Substitutions in a minibinder against a DUF4365 domain-containing protein

The target is a DUF4365 domain-containing protein from Gemmataceae, or possibly one domain of it.

Target sequence: MTPEQQMEQFSLAYVRAVAAAAGVNVARPEVDSDSVDLMFSLKSVRDRLQSPILQAQIKCTAKKIPAGIKPLRFELKLKNYTELIGPRLIPKILIVVCVPPKPANWLTQDEKSLALMHCGYFVSLANRPDTPNERSVTVRLPRENLFSVAKLRALLEPGGLE

Starting binder sequence: MTEEEYYEAAARRIKREFPGVPDEEIRAVFDLRQKIKGSPVLSDEEKIRALEQMARDFKEMRERKARQ

Predicted complex (target, then binder):
Amino acid sequence: MTPEQQMEQFSLAYVRAVAAAAGVNVARPEVDSDSVDLMFSLKSVRDRLQSPILQAQIKCTAKKIPAGIKPLRFELKLKNYTELIGPRLIPKILIVVCVPPKPANWLTQDEKSLALMHCGYFVSLANRPDTPNERSVTVRLPRENLFSVAKLRALLEPGGLE
Amino acid sequence: MTEEEYYEAAARRIKREFPGVPDEEIRAVFDLRQKIKGSPVLSDEEKIRALEQMARDFKEMRERKARQ
């Protein structure tokens, strides 16, 4: 497994763990080399056909989280940026999982707990403009957008992306 | 939440993102979404691909109508 594949698999595991704790169903298309796409949904006991749907593109970075409240910056390939901007019938967000530089530090564990290091952030780029002549776009992920159980549930409620 | 409440919230978002879209087009894509999600013969992966294709087709149709 390459370092990139290892980061991809860890970030997917991180997102799946949060979704499981949130009681959110996850469905996954084929994985390609550039990105992992997931579809999140909630089932209602009464109304499973009307459950909310949210897509996400999953990325991983070993960059240090900025000091204070400064947003996380992530360099996104143009192809992936183009998929995330503009009007979408099914909403799609970017999730970036932040990991330590060495895989040996990605997990800490003992008999009491398993901790996945460090955290994830998310952002909607739906309102961002198209870009000419760039191979990549640096996007900003607000620090208040911590990818958590509570935030994932809120995103799946009506108006959750507003 | 009822199906109608969820539909109404989804429709408000779609109208905001696709200005001028008729209510009947929104209802049609919502019905197609429900049909795909409820299919007894599609795998989860096939359902995702179908939903993505539906979303691409809808966006392309809106872009064509915007040029007219």

All structures and binding effects described here come from prediction, not measurement.

1. E45Y leaves predicted binding essentially unchanged. In the starting design, E45 of binder helix 3 lies close to the like charge of target E30. Tyrosine removes that pairing but only grazes target E30 and V31, which suggests that this position contributes little with either side chain. The starting design remains the best design so far.

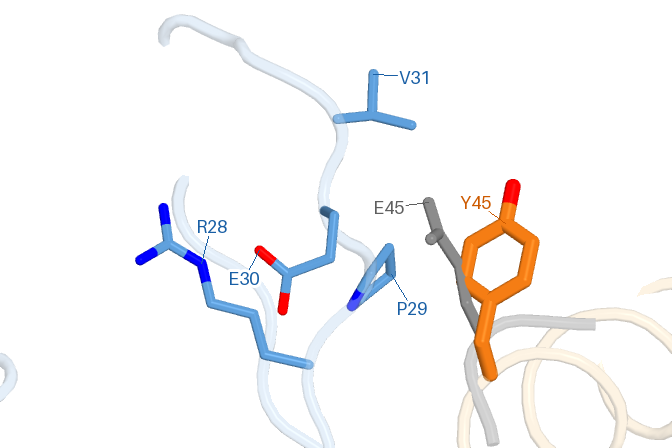
E45Y near target R28, P29, E30 and V31, with the old side chain gray, the new one orange and target residues blue. Throughout, dashed lines are the polar contacts of just the one model drawn; some don't hold up in repeat predictions, and the text doesn't count them.

2. R13M/R16Q ranks far lower than the starting design and is dropped. In binder helix 1, R13 hydrogen-bonds to the backbone of target R88 and L89 and rests against target P91, while R16 forms a salt bridge with target E162. The variant cannot be placed reliably on the target. Methionine lacks arginine's hydrogen-bond donors and glutamine lacks its charge, so either substitution could be responsible.

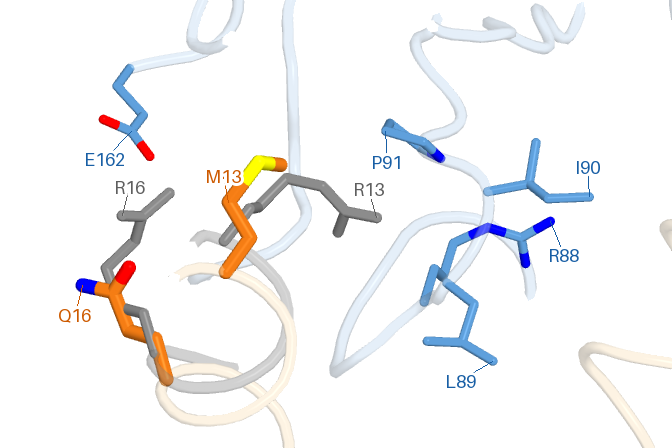
R13M/R16Q with target R88, L89, I90, P91 and E162.

3. I14M comes out behind in the prediction and is not kept. I14, in binder helix 1, lies against L89, a hydrophobic loop residue of the target. Methionine is also nonpolar, but its placement is uncertain. The branched, less flexible isoleucine may fit the leucine more closely.

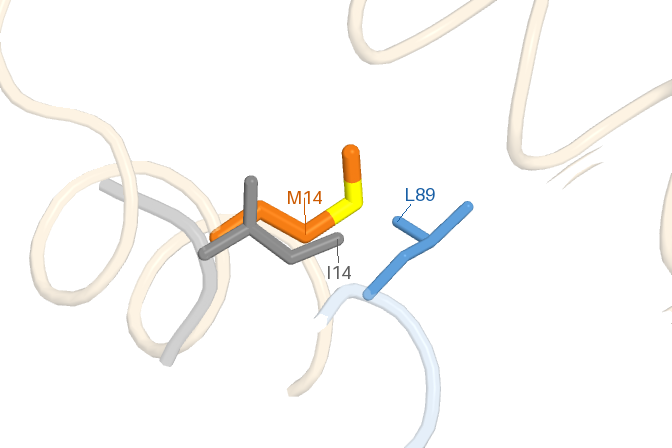
I14M beside target L89.

4. R13M/E17K is predicted to be harmful and is set aside. Binder R13 again gives up its hydrogen bonds to the target backbone, and E17, one turn along helix 1 and touching target P87, reverses its charge. No dependable binding arrangement emerges. The missing donors or a new positive charge near target R88 could explain the loss, and this design does not separate them.

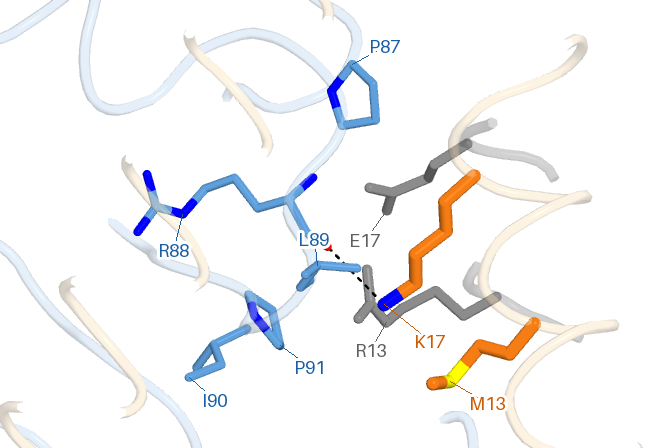
R13M/E17K with target P87, R88, L89, I90 and P91.

5. With Y6F/E52K, predicted binding is reduced, and the starting design stands. Y6 of binder helix 1 lies along target Q50, S51 and P52, and E52 of helix 3 hydrogen-bonds to target Q55. Phenylalanine keeps the ring without its hydroxyl, whereas lysine replaces a hydrogen-bond acceptor with a positively charged donor. The new contacts are unresolved, and neither substitution can be singled out.

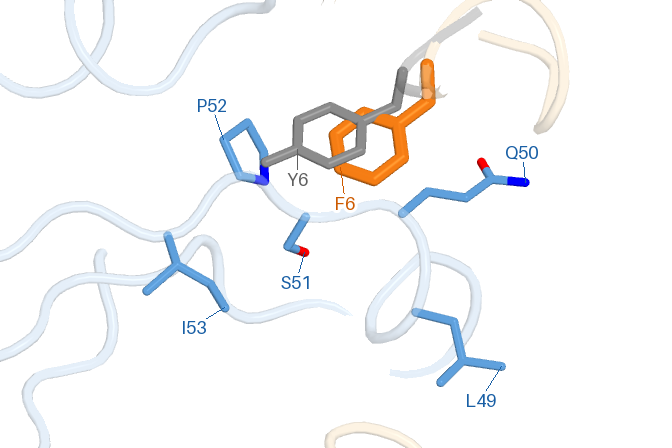
Y6F beside target L49, Q50, S51, P52 and I53.

6. E17K/M54L falls far behind in the prediction and is discarded. Binder E17 contacts target P87, and M54 of helix 3 contacts L89 in the same target loop. Leucine preserves hydrophobicity but branches where methionine does not, and lysine repeats the charge reversal of design 4. Either could disturb the fit, although the model is too uncertain to show how.

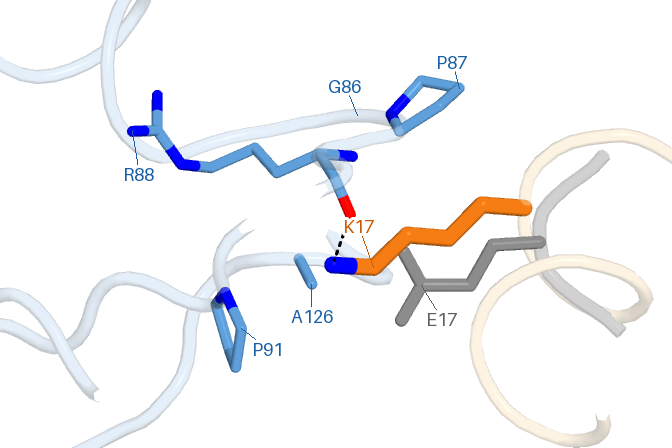
E17K near target G86, P87, R88, P91 and A126.

7. F18L is predicted to be severely damaging and is not retained. F18, in the binder loop after helix 1, covers target P87 and R88. With leucine, the complex has no well-defined structure. Flat aromatic rings pair well with proline and arginine, so a smaller aliphatic side chain is probably a poor replacement here.

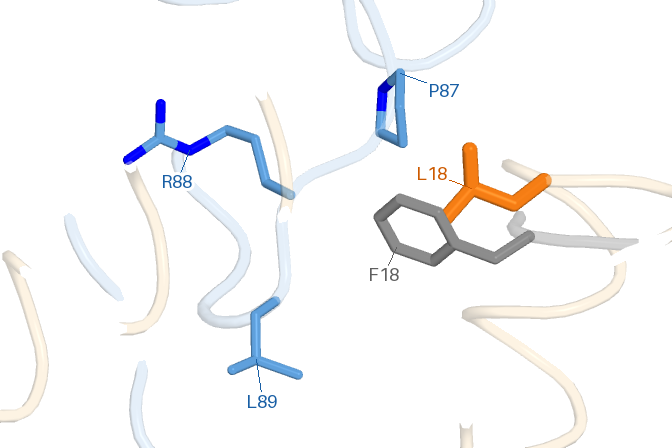
F18L beside target P87, R88 and L89.

8. F18H/A55Y ranks much lower and is also left out. Histidine puts a smaller, more polar ring at the binder position facing target P87 and R88. Tyrosine adds considerable bulk in helix 3, where A55 sits against target L89. A poorer ring contact and crowding are both plausible, but the variant's position on the target is too doubtful to tell which matters.

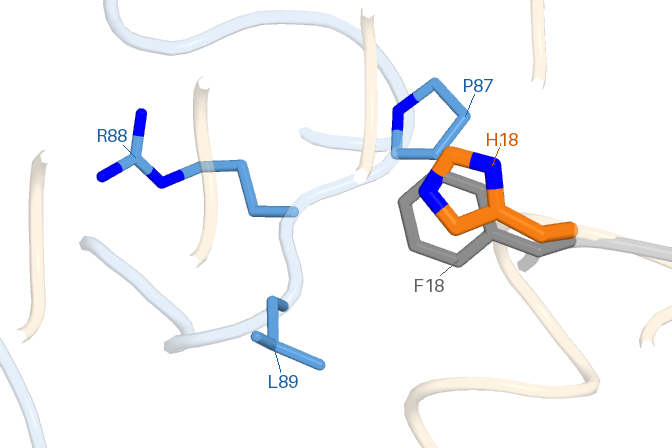
F18H with target P87, R88 and L89, the variant laid onto the earlier design's pose.

9. For E17R, predicted binding is sharply reduced, so the starting design is still the best design so far. The glutamate that touches target P87 becomes a long, positively charged residue, and no trustworthy placement is found. Repulsion from target R88 is a reasonable inference, consistent with both designs containing E17K, although greater length may also contribute.

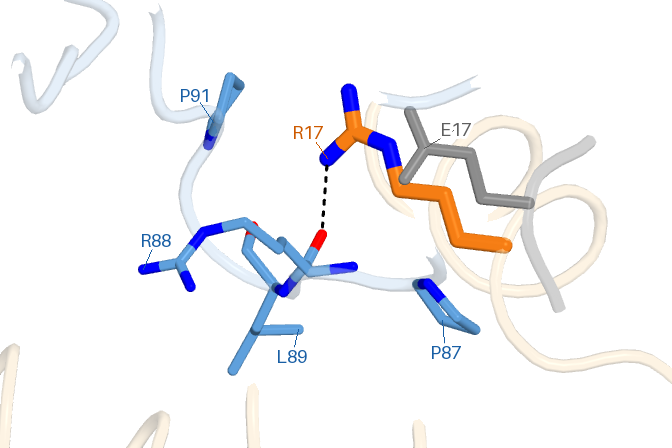
E17R near target P87, R88, L89 and P91.

10. K37M comes out ahead in the prediction. K37, in binder helix 2, hydrogen-bonds to the side chain and backbone of target S51 and contacts target I53. Methionine gives up the hydrogen bonds and retains the I53 contact. A nonpolar side chain may suit this spot because it can cover the isoleucine without the cost of partly burying a charge. This becomes the best design so far, and M37 is carried forward.

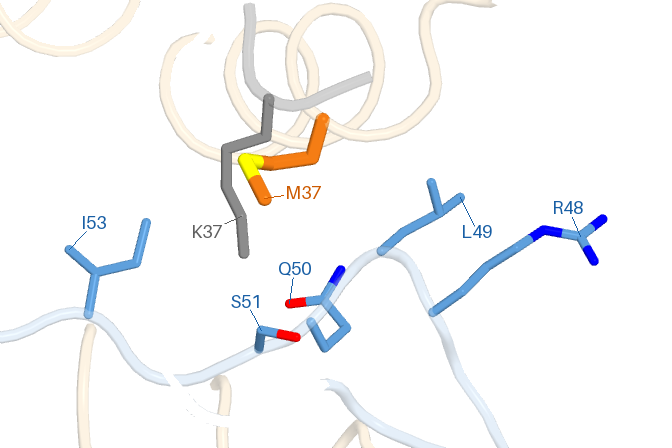
K37M with target R48, L49, Q50, S51 and I53.

11. Y6E ranks lower than the K37M design and is not adopted. In that design, binder Y6 lies against target Q50, P52 and P158. Glutamate touches target Q50 and S51 and hydrogen-bonds to their backbone, but leaves both prolines. Elsewhere, binder E17 loses a hydrogen bond that it makes to the backbone of target R88 in the K37M design. The new polar contacts apparently do not compensate, suggesting that a ring against the prolines is worth more.

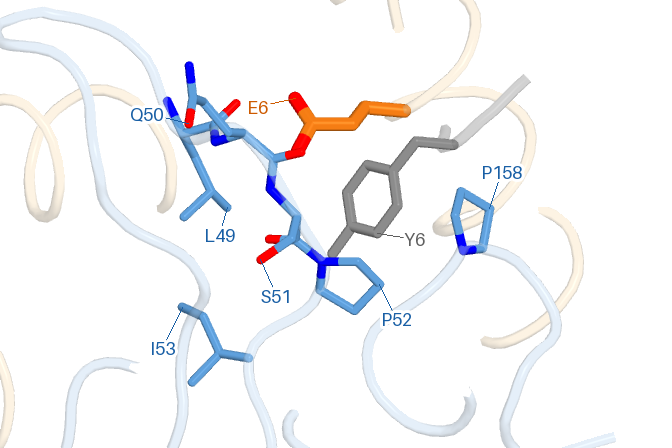
Y6E with target L49, Q50, S51, P52, I53 and P158.

12. R33M/F58N is predicted to be very harmful, leaving the K37M design in place. R33 of binder helix 2 hydrogen-bonds to the backbone of target S51 and touches target I53, while F58 of helix 3 rests on target L89. The pair removes a side-chain donor at one site and a large hydrophobic surface at the other. The resulting complex is poorly defined, and either loss might account for it.

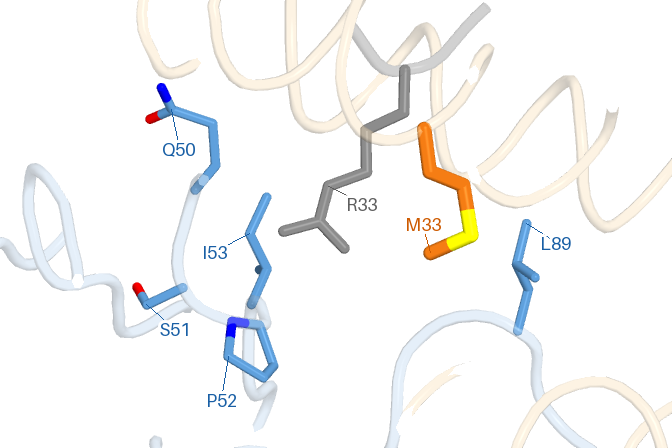
R33M beside target Q50, S51, P52, I53 and L89.

13. I14K ranks far below the best design so far and is dropped. It places a charge where binder I14 meets target L89, next to the positively charged target R88, and yields no credible model of binding. Together with I14M, this suggests that the position depends on both nonpolar character and shape.

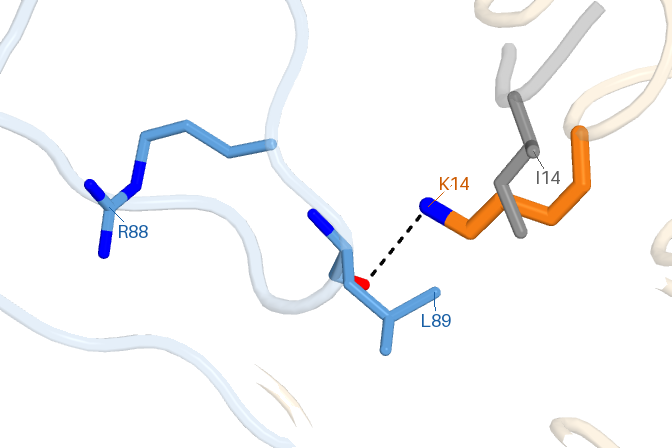
I14K beside target R88 and L89.

14. R33K is predicted to be advantageous. Like the arginine it replaces in binder helix 2, lysine hydrogen-bonds to the backbone of target S51 and lies against target I53. The contacts therefore do not explain the gain, though the slimmer side chain may be easier to accommodate. K33 joins M37 in the best design so far.

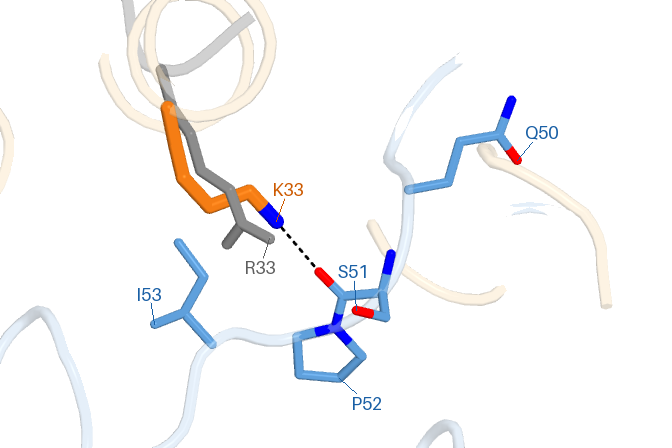
R33K beside target Q50, S51, P52 and I53.

15. With A9I/E17S, predicted binding is improved. Both positions are in binder helix 1. Isoleucine keeps alanine's contact with target P158 and offers more nonpolar surface. Serine no longer touches target P87 but preserves the hydrogen bond to the backbone of target R88. Other contacts shift as well: binder Y6 gains a hydrogen bond to the target Q50 backbone, R16 regains its salt bridge with target E162, and F18 reaches target L89. In helix 3, binder I48 leaves target R28 and P29, and L51 leaves target M39. The binder may be settling more closely along helix 1, but neither substitution can be credited alone. Both are kept in the new best design so far.

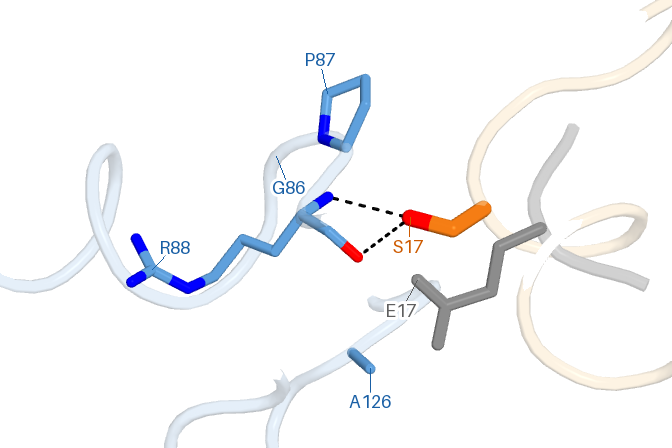
E17S with target G86, P87, R88 and A126.

16. F58N, now on its own, comes out far behind in the prediction and is not carried forward. Small, polar asparagine replaces the helix 3 ring that covers target L89, and the binder's location becomes uncertain. The likely cost is lost hydrophobic packing, against the target or within the binder. This could be enough to explain design 12, so the effect of R33M remains unknown.

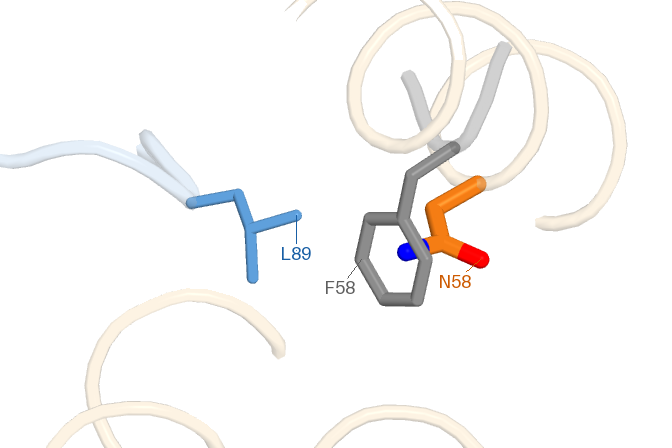
F58N beside target L89.

17. I48F is predicted to be tolerated, ranking about level with the best design so far. I48 of binder helix 3 lies on the target strand residues A27 and M39. Phenylalanine keeps these contacts and extends to target V26. This surface seems to have room for a larger hydrophobic residue without rewarding it, and I48 is retained.

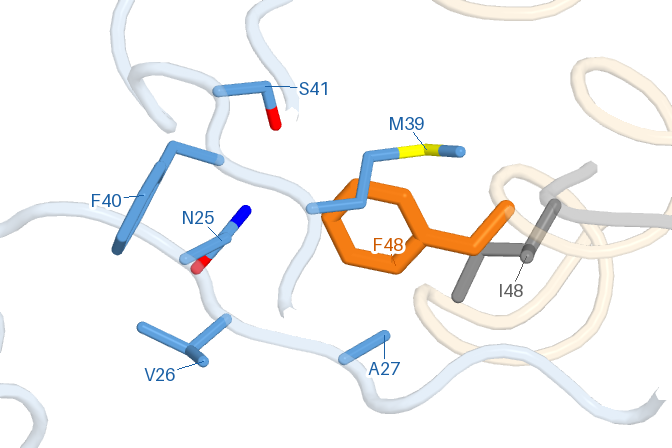
I48F with target N25, V26, A27, M39, F40 and S41.

The best design overall is design 15, which carries A9I/E17S/R33K/K37M. It ranks far higher than the starting design, and its interface is predicted with confidence.

Final binder sequence: MTEEEYYEIAARRIKRSFPGVPDEEIRAVFDLKQKIMGSPVLSDEEKIRALEQMARDFKEMRERKARQ

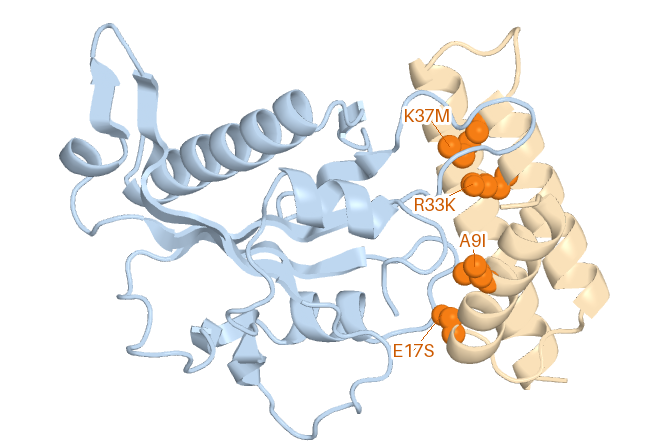
The final complex, with the target pale blue, the binder pale orange and the side chains that differ from the start as orange spheres.

The predictions favor a binder that encloses target L89 in nonpolar side chains, supplied here by I14, F18, V29, M54, A55 and F58. Single substitutions support isoleucine at 14 and phenylalanine at 18 and 58. Binder R13 and S17 hydrogen-bond to the backbone of the same target loop, R12 and R16 pair with target E162, and I9 meets target P158. The evidence for these residues comes only from modelled contacts or paired substitutions.

At the target loop spanning L49 to I53, the predictions favor an aromatic ring at binder position 6, lysine at 33 to reach the backbone, and methionine at 37 against I53. Binder positions 45 and 48 appear more permissive, accepting tyrosine and phenylalanine respectively without predicted gain. The changes to avoid, on the same computed evidence, are charged or small polar residues against target L89, a long positive side chain at binder position 17, and loss of the rings at 6, 18 or 58.